The target is a DUF1353 domain-containing protein from Thiothrix.

Target sequence: MAKRRGVWKYRLDRIFTHQMAVAFVAPPPADGLTLMDGEFVCGHLSPDGVLTINAGYAWDGCSPKWRIGDVLIGTPDAAPDEDTGLSKTYYASLVHDILCQFEAVLTPHLPRYHIDTEFYYRLITDKFGQAKLYYGAVRVFAWARVLYPVLIGWWKRRG

Starting minibinder: DDEEVIEAFKNFVKDFIRLLFEFDRARRRGRRALRRVRRKILRLYRKYISYFKKVFSDEDVELIEKFFKELYEILFA

Folding the sequences together gives this model.
Amino acid sequence: MAKRRGVWKYRLDRIFTHQMAVAFVAPPPADGLTLMDGEFVCGHLSPDGVLTINAGYAWDGCSPKWRIGDVLIGTPDAAPDEDTGLSKTYYASLVHDILCQFEAVLTPHLPRYHIDTEFYYRLITDKFGQAKLYYGAVRVFAWARVLYPVLIGWWKRRG
Amino acid sequence: DDEEVIEAFKNFVKDFIRLLFEFDRARRRGRRALRRVRRKILRLYRKYISYFKKVFSDEDVELIEKFFKELYEILFA
Repeated sequence: MAKRRGVWKYRLDRIFTHQMAVAFVAPPPADGLTLMDGEFVCGHLSPDGVLTINAGYAWDGCSPKWRIGDVLIGTPDAAPDEDTGLSKTYYASLVHDILCQFEAVLTPHLPRYHIDTEFYYRLITDKFGQAKLYYGAVRVFAWARVLYPVLIGWWKRRG
Repeated sequence: DDEEVIEAFKNFVKDFIRLLFEFDRARRRGRRALRRVRRKILRLYRKYISYFKKVFSDEDVELIEKFFKELYEILFA
């Protein structure tokens, strides 16, 4: 069975679909964008904003961690929801992780700000009480990625 | 000198993350607690922007200022 390789906190047993709330800043191709990790087709993003995530995709939950020197920054998963048994951050983190994994491919149509805003909207949809805090945290991560290479010699590591 | 700038940036990030968690707790305590956290965030901004203006280009400082503005608006707008 095709799957994302490695050890992950969660793995999808079946296909999952998500309707994007944010708009594209530029239209994607008519056939959409296929999100490939090696030979594994992780998912697809249609021009209508339907994100499909295939069975076998895996992720670490809300802990998209960035190491800035010796500083580790992350957001913990929420407690399980009484109705589903899944954390209220489960689906938001799934959507955010795949979009972040393919940020380079997505950026012309769906830049990082829009990816992080979709995370926020999903947290609101799933009634997560700390949505603003978690949105703030992922925006800090996004800015850390921009600021760290500029300030500490990111360009030196590229050259 | 590069180590001093790196340490200042690390401390800036650490302090801001700490204040995000203080914000979350303050939301539950009420408006007086939120006002106190707002003042702490503004003091953090003034402390670090003054230093960064001395060590970074105007373009880099503009990026840092956009970071503060965005996060302040997320929390308090």

All structures and outcomes here are computed predictions, unverified by measurement.

Is the p.Asp24Lys design predicted to bind less well than the starting binder, our first incumbent?

Result: Yes, less well. Asp24, in the binder's first helix, hydrogen-bonds to the target's Gln130 and rests against it and Leu133. With lysine, the model cannot place the binder reliably. A long, positive side chain probably cannot reproduce the short carboxylate's hydrogen bond.

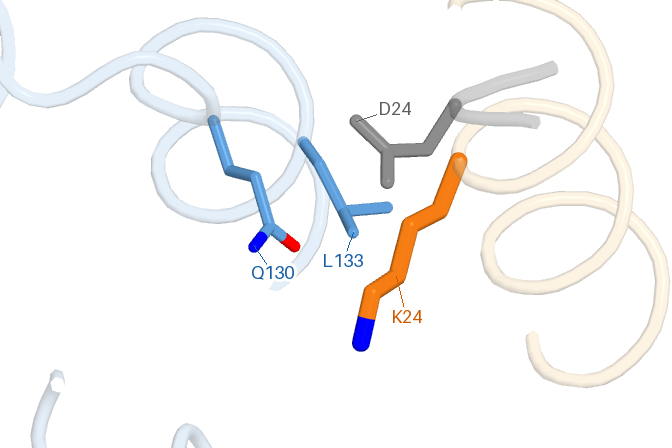
The p.Asp24Lys site with target Gln130 and Leu133, showing the old side chain in gray, the new in orange and target residues in blue. These views use one predicted model apiece and draw its polar contacts as dashes; some don't hold up in repeat predictions, and the text doesn't count them.

Assume p.Ala77Gly is introduced. Is binding predicted to drop?

Result: No, it should stay level, and the incumbent stands. The binder's last residue only grazes the target's Lys132, and glycine makes no lasting contact. Elsewhere, binder Phe9 loses target Ile68 and binder Lys10 its salt bridge to target Asp70, apparently at little cost.

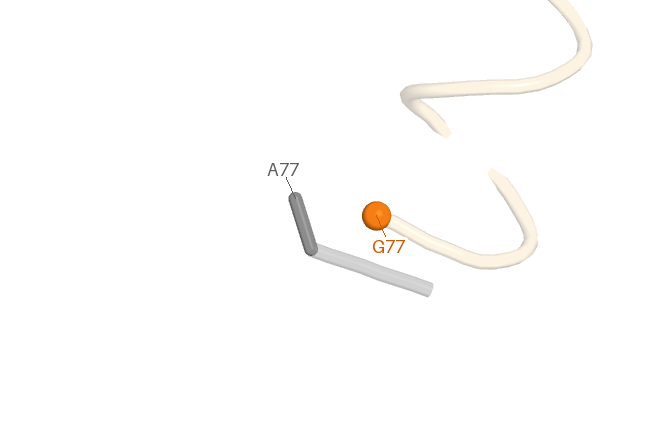
The p.Ala77Gly site, with no target residue near enough to draw.

What outcome should we expect from p.Phe9Pro + p.Lys10Arg?

Result: Likely impaired binding, with no dependable placement. In the first helix, Phe9 lies against the target's Ile68, Leu147, Tyr148 and Leu151, while Lys10 meets Gly69, Asp70 and Val71. Proline removes the ring and disrupts helices, making it the likelier culprit, though neither replacement is tested alone.

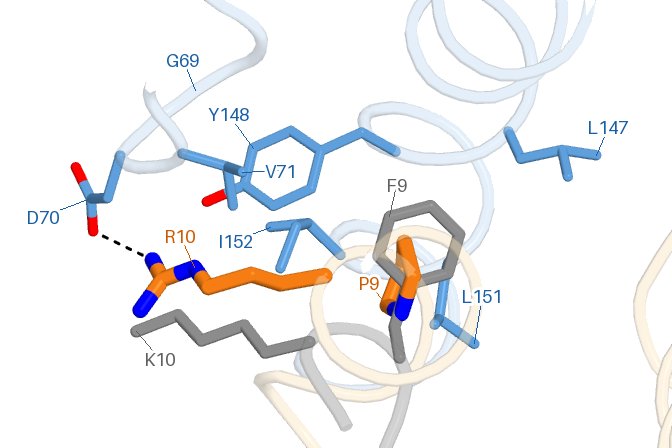
The p.Phe9Pro + p.Lys10Arg sites with target Gly69, Asp70, Val71, Leu147, Tyr148, Leu151 and Ile152.

Suppose we introduce p.Leu20Ala. What happens to binding?

Result: It is predicted to weaken, and the binding arrangement becomes uncertain. Leu20 reaches from the first helix to the target's Gly136. Glycine leaves room on a helix surface for a partner's side chain, and alanine is probably too short to fill it.

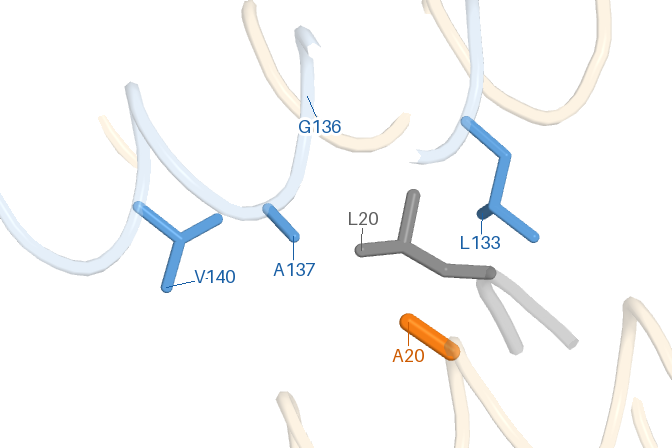
The p.Leu20Ala site with target Leu133, Gly136, Ala137 and Val140.

What if we go with p.Phe12Met?

Result: Predicted binding improves greatly, and this design becomes the incumbent. Neither residue at this first-helix position touches the target consistently. Elsewhere, binder Leu20 gains target Ala137, Phe56 gains Trp154 and Phe67 gains Leu147, while Phe9 loses Ile68 and Phe16 loses Val140. Flexible methionine may let the helices settle differently, but direct contact does not explain the gain.

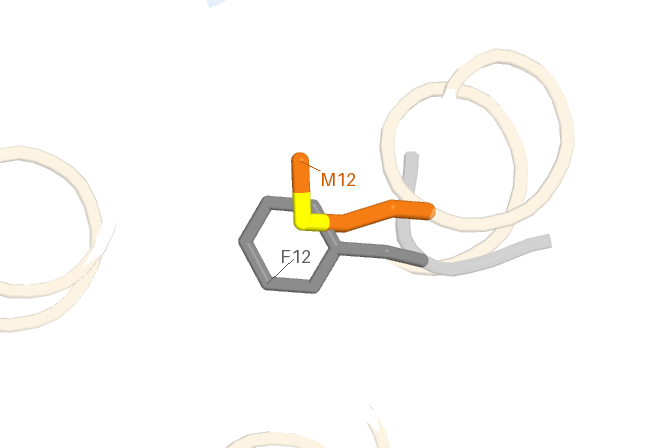
The p.Phe12Met site, with no target residue close enough to show.

Does p.Asp2Ala make a better or a worse predicted binder?

Result: Neither, so Asp2 stays. At the start of the first helix, it lies against the target's Trp154 and Trp155 and forms a salt bridge with Arg158. Alanine retains the tryptophan contacts, and binder Phe9 and Val13 pick up target Ile68. The lost charge pair seems dispensable.

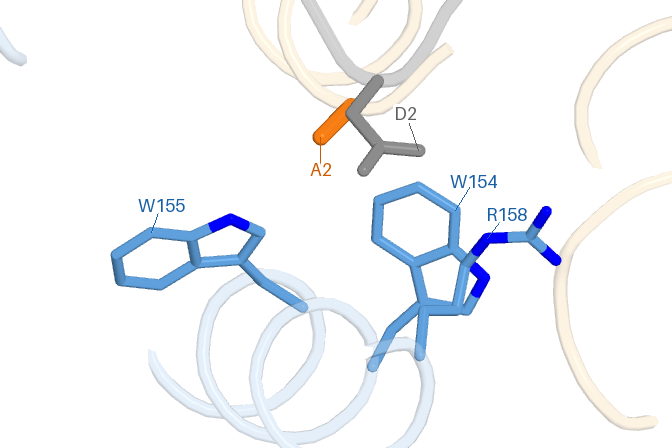
The p.Asp2Ala site with target Trp154, Trp155 and Arg158.

Is the p.Ile17Arg design expected to bind less well than the incumbent?

Result: No, about as well, and it is not adopted. Ile17, in the first helix, touches the target's Ile73 and Val140. Arginine instead lies against Leu72 and hydrogen-bonds to its backbone, which may offset the lost hydrophobic packing.

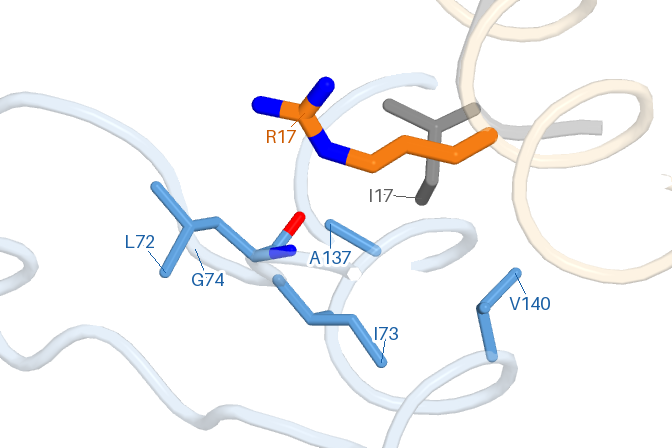
The p.Ile17Arg site with target Leu72, Ile73, Gly74, Ala137 and Val140.

Assume p.Phe56Arg + p.Glu70Pro is introduced. Does predicted binding fall?

Result: Yes, steeply, leaving no reliable model of the complex. The binder's loop residue Phe56 rests on target Trp154. Glu70, in the third helix, forms a salt bridge with target Arg139 and both touches and hydrogen-bonds to Trp143. Putting charge on a hydrophobic patch could hurt, as could putting proline in a helix; the effects cannot be separated.

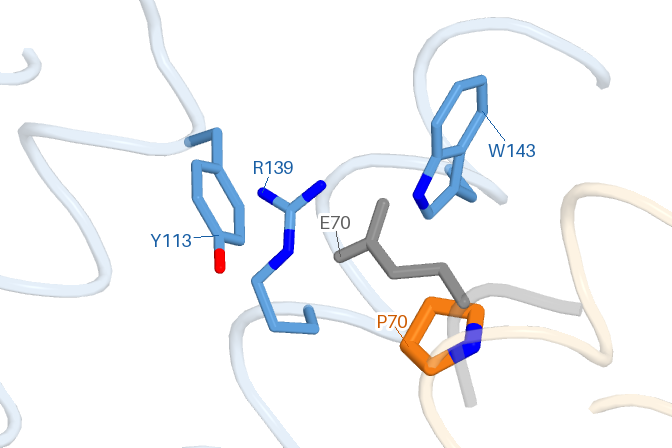
The p.Glu70Pro site with target Tyr113, Arg139 and Trp143.

What is the expected outcome of p.Lys66Arg?

Result: Likely comparable binding, so the incumbent remains. Both long, positive side chains lie against the target's Trp143 from the third helix and probably serve alike. Elsewhere, binder Val13 gains target Ile68, and Lys14 shifts from Val71 to Ile68.

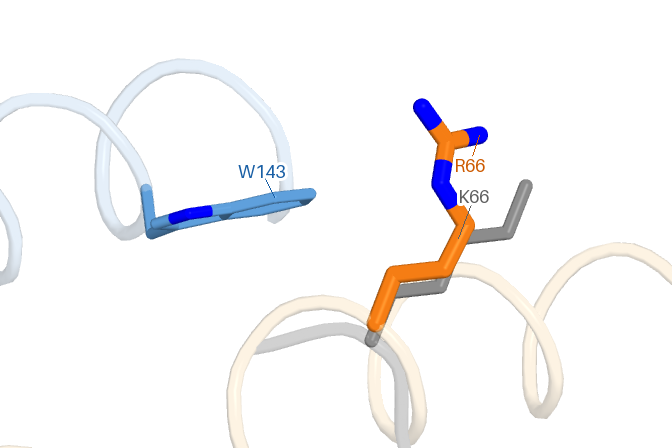
The p.Lys66Arg site with target Trp143.

Suppose the binder carries p.Lys14Tyr + p.Phe23Ile, both in the first helix. How does it fare?

Result: Binding is predicted to weaken sharply. Tyr14 keeps lysine's contact with target Val71 and adds a hydrogen bond to Ile68's backbone, but Ile23 loses phenylalanine's hold on target Lys132. Binder Arg27 gives up its hydrogen bond to target Gly129 and sits near the like-charged Lys132, while binder Phe9 loses target Tyr148. These disturbances may outweigh the new bond, though neither replacement can be singled out.

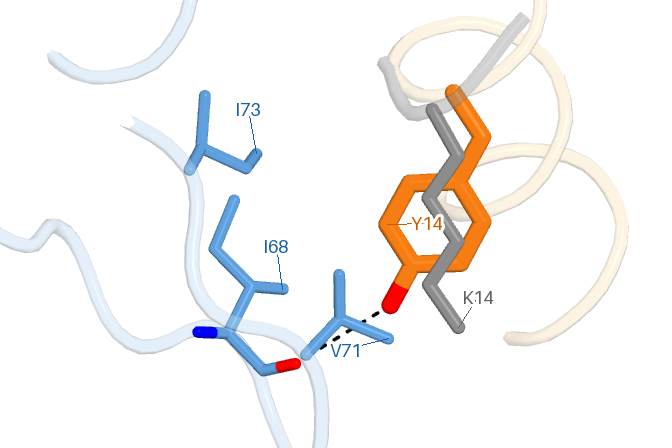
The p.Lys14Tyr site with target Ile68, Val71 and Ile73.

What happens if we choose p.Arg27Phe?

Result: Predicted binding hardly moves, and Arg27 is kept. From late in the first helix, it hydrogen-bonds to the backbone of the target's Gly129, whereas phenylalanine finds no stable partner. That bond seems to contribute little, so its loss alone is unlikely to explain the previous design.

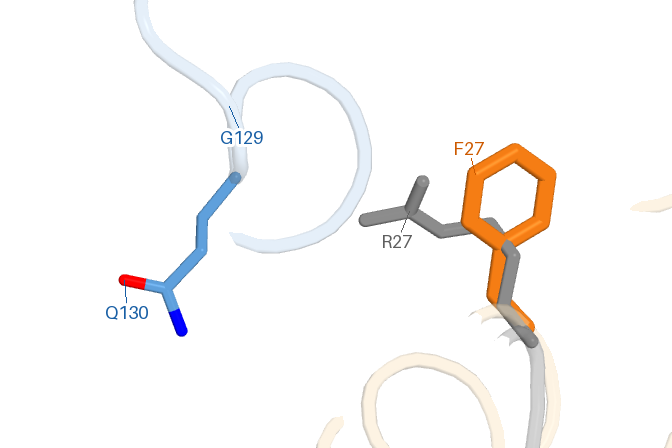
The p.Arg27Phe site with target Gly129 and Gln130.

Would you expect p.Leu63Phe to give a better or a worse binder?

Result: A much worse one, by prediction. Leu63, in the third helix, only brushes the target's Trp143, Leu147 and Val150; phenylalanine presses on Leu147. Binder Phe9, Ile17 and Leu71 gain contacts, but Asp2 loses target Arg158, Val5 loses Trp154 and Ile6 loses Leu151. The bulkier ring may lever the start of the first helix away.

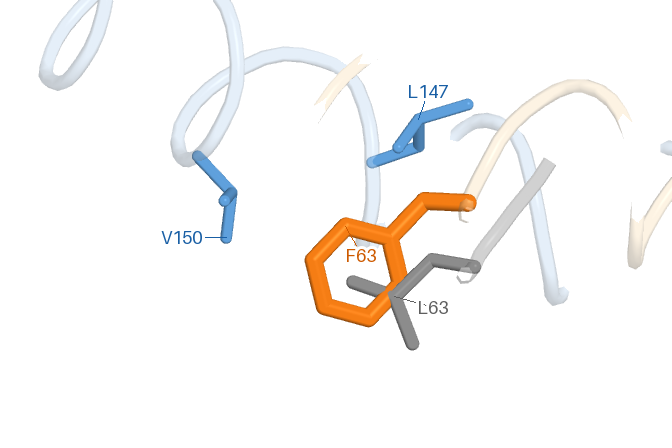
The p.Leu63Phe site with target Leu147 and Val150.

Is the p.Phe16Leu design predicted to bind less well than the incumbent?

Result: No, it binds better in the model and becomes the incumbent, carrying Met12 forward. Neither residue at this first-helix position holds a steady contact with the target, but binder Leu71 now reaches target Val140. The smaller side chain may allow closer packing nearby.

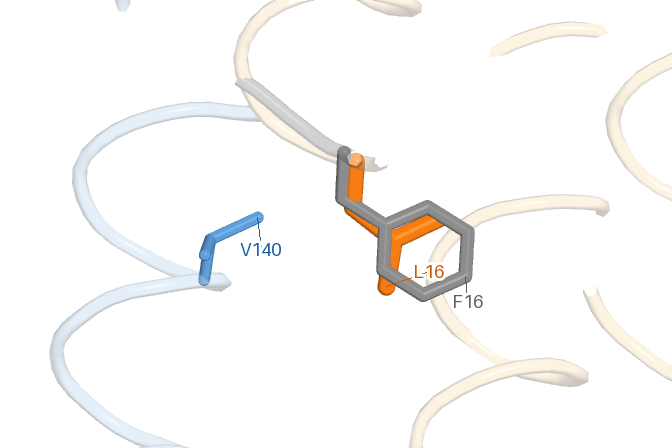
The p.Phe16Leu site with target Val140.

Assume p.Ile6Phe + p.Leu71Ile is added. Is binding predicted to drop?

Result: No, it is predicted to rise, and both replacements join the incumbent. In the first helix, Phe6 keeps isoleucine's contacts with target Leu151 and Trp155 and adds Ile152. In the third, Ile71 keeps Val140 and adds Arg139. Binder Leu63 also meets target Trp143, Ile74 meets Gly136, and Leu75 forms a backbone hydrogen bond with Lys132. A snugger fit at both ends is plausible, but the credit cannot be divided.

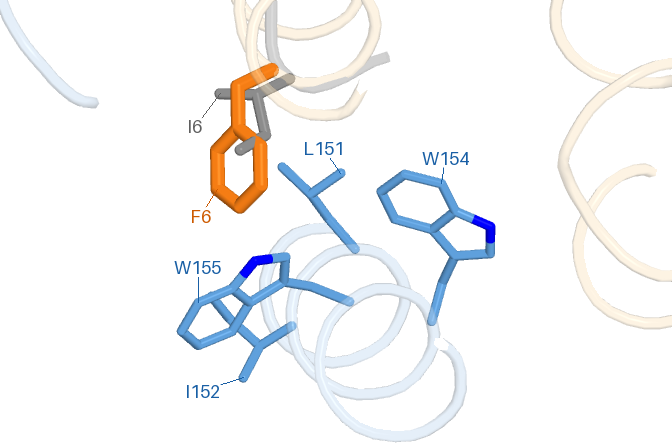
The p.Ile6Phe site with target Leu151, Ile152, Trp154 and Trp155.

What should we expect from p.Phe56Trp?

Result: Likely similar binding, leaving the incumbent in place. Either ring in this loop covers the target's Val150, Leu151 and Trp154. Binder Leu63 gains target Leu147, while Val55 loses Trp154 and Glu70 its packing against Trp143. The larger ring seems to fit without adding anything overall.

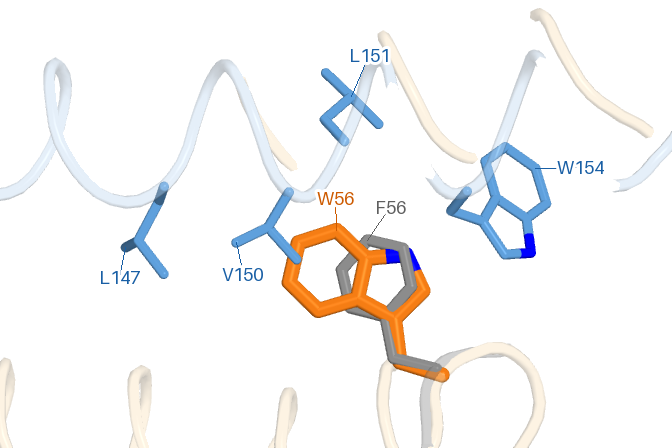
The p.Phe56Trp site with target Leu147, Val150, Leu151 and Trp154.

Suppose we introduce p.Lys10Val + p.Glu70Arg. What becomes of binding?

Result: It is predicted to weaken greatly, with no trustworthy placement. Binder Lys10 now only skims the target's Ile68, Gly69 and Val71, whereas Glu70 engages Tyr113, Arg139 and Trp143. Reversing its charge could turn the salt bridge with Arg139 into repulsion, although valine, which favors helices less than lysine, may contribute.

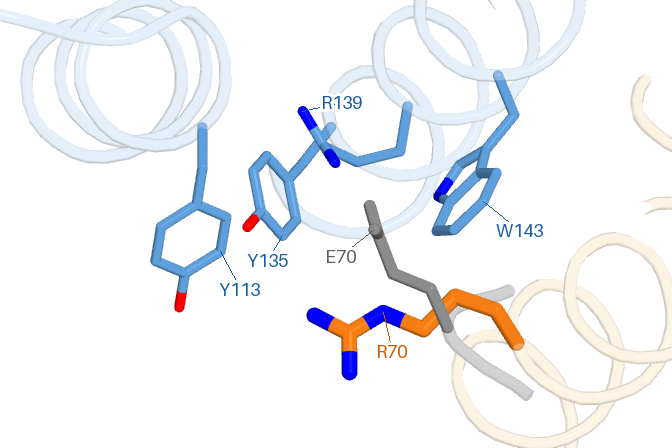
The p.Glu70Arg site with target Tyr113, Tyr135, Arg139 and Trp143.

What if we go with p.Phe9Asn + p.Met12Trp?

Result: Predicted binding gets far weaker, and the model finds no convincing arrangement. Small, polar asparagine replaces the ring that covers the target's Ile68, Leu147, Tyr148 and Leu151. Binder Met12, barely reaching target Leu147, gives way to a bulky ring where phenylalanine already does worse. Either change could be responsible.

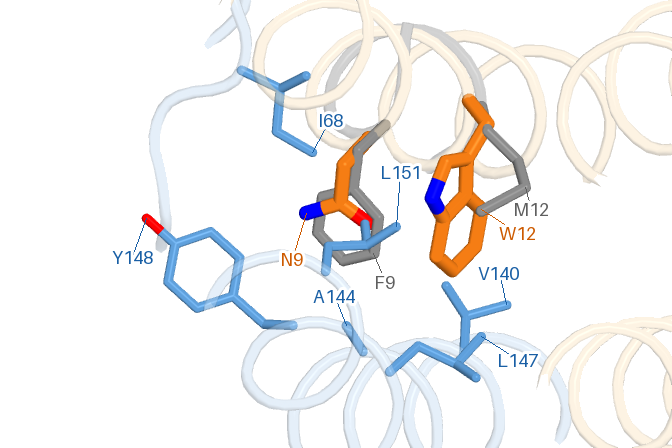
The p.Phe9Asn + p.Met12Trp sites with target Ile68, Val140, Ala144, Leu147, Tyr148 and Leu151.

The best design overall carries p.Ile6Phe + p.Phe12Met + p.Phe16Leu + p.Leu71Ile. It is predicted to bind far better than the starting binder, with a confidently modelled interface.

Final sequence: DDEEVFEAFKNMVKDLIRLLFEFDRARRRGRRALRRVRRKILRLYRKYISYFKKVFSDEDVELIEKFFKEIYEILFA

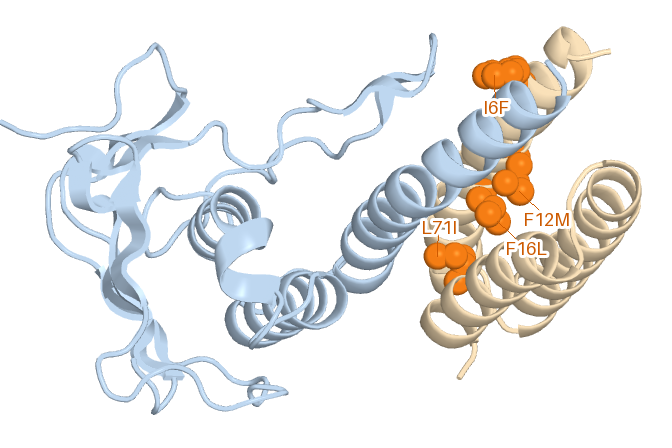
The final complex, with the target pale blue, the binder pale orange and the side chains that differ from the start as orange spheres.

What, then, does this target want? The predictions favor hydrophobic cover along its helical surface from Leu133 to Trp155. Binder Phe6, Phe9 and an aromatic residue at 56 cover the region around target Leu151. Binder Phe67 and Ile71 meet target Val140, and Leu20 fills the space over Gly136 and Ala137. The polar contacts that appear worth keeping are binder Asp24 with target Gln130 and binder Glu70 with target Arg139 and Trp143, although Glu70 is never replaced alone. Just off the interface, methionine at binder position 12 and leucine at 16 are favored over phenylalanine, while positions 2, 17, 27, 66 and 77 tolerate the replacements tried.

The predictions argue against shrinking binder Leu20, putting lysine at 24 or crowding position 63 with a ring. On evidence from paired replacements only, they also discourage proline within the helices, removing the rings at 9, 23 or 56, and placing a positive charge opposite the target's Arg139.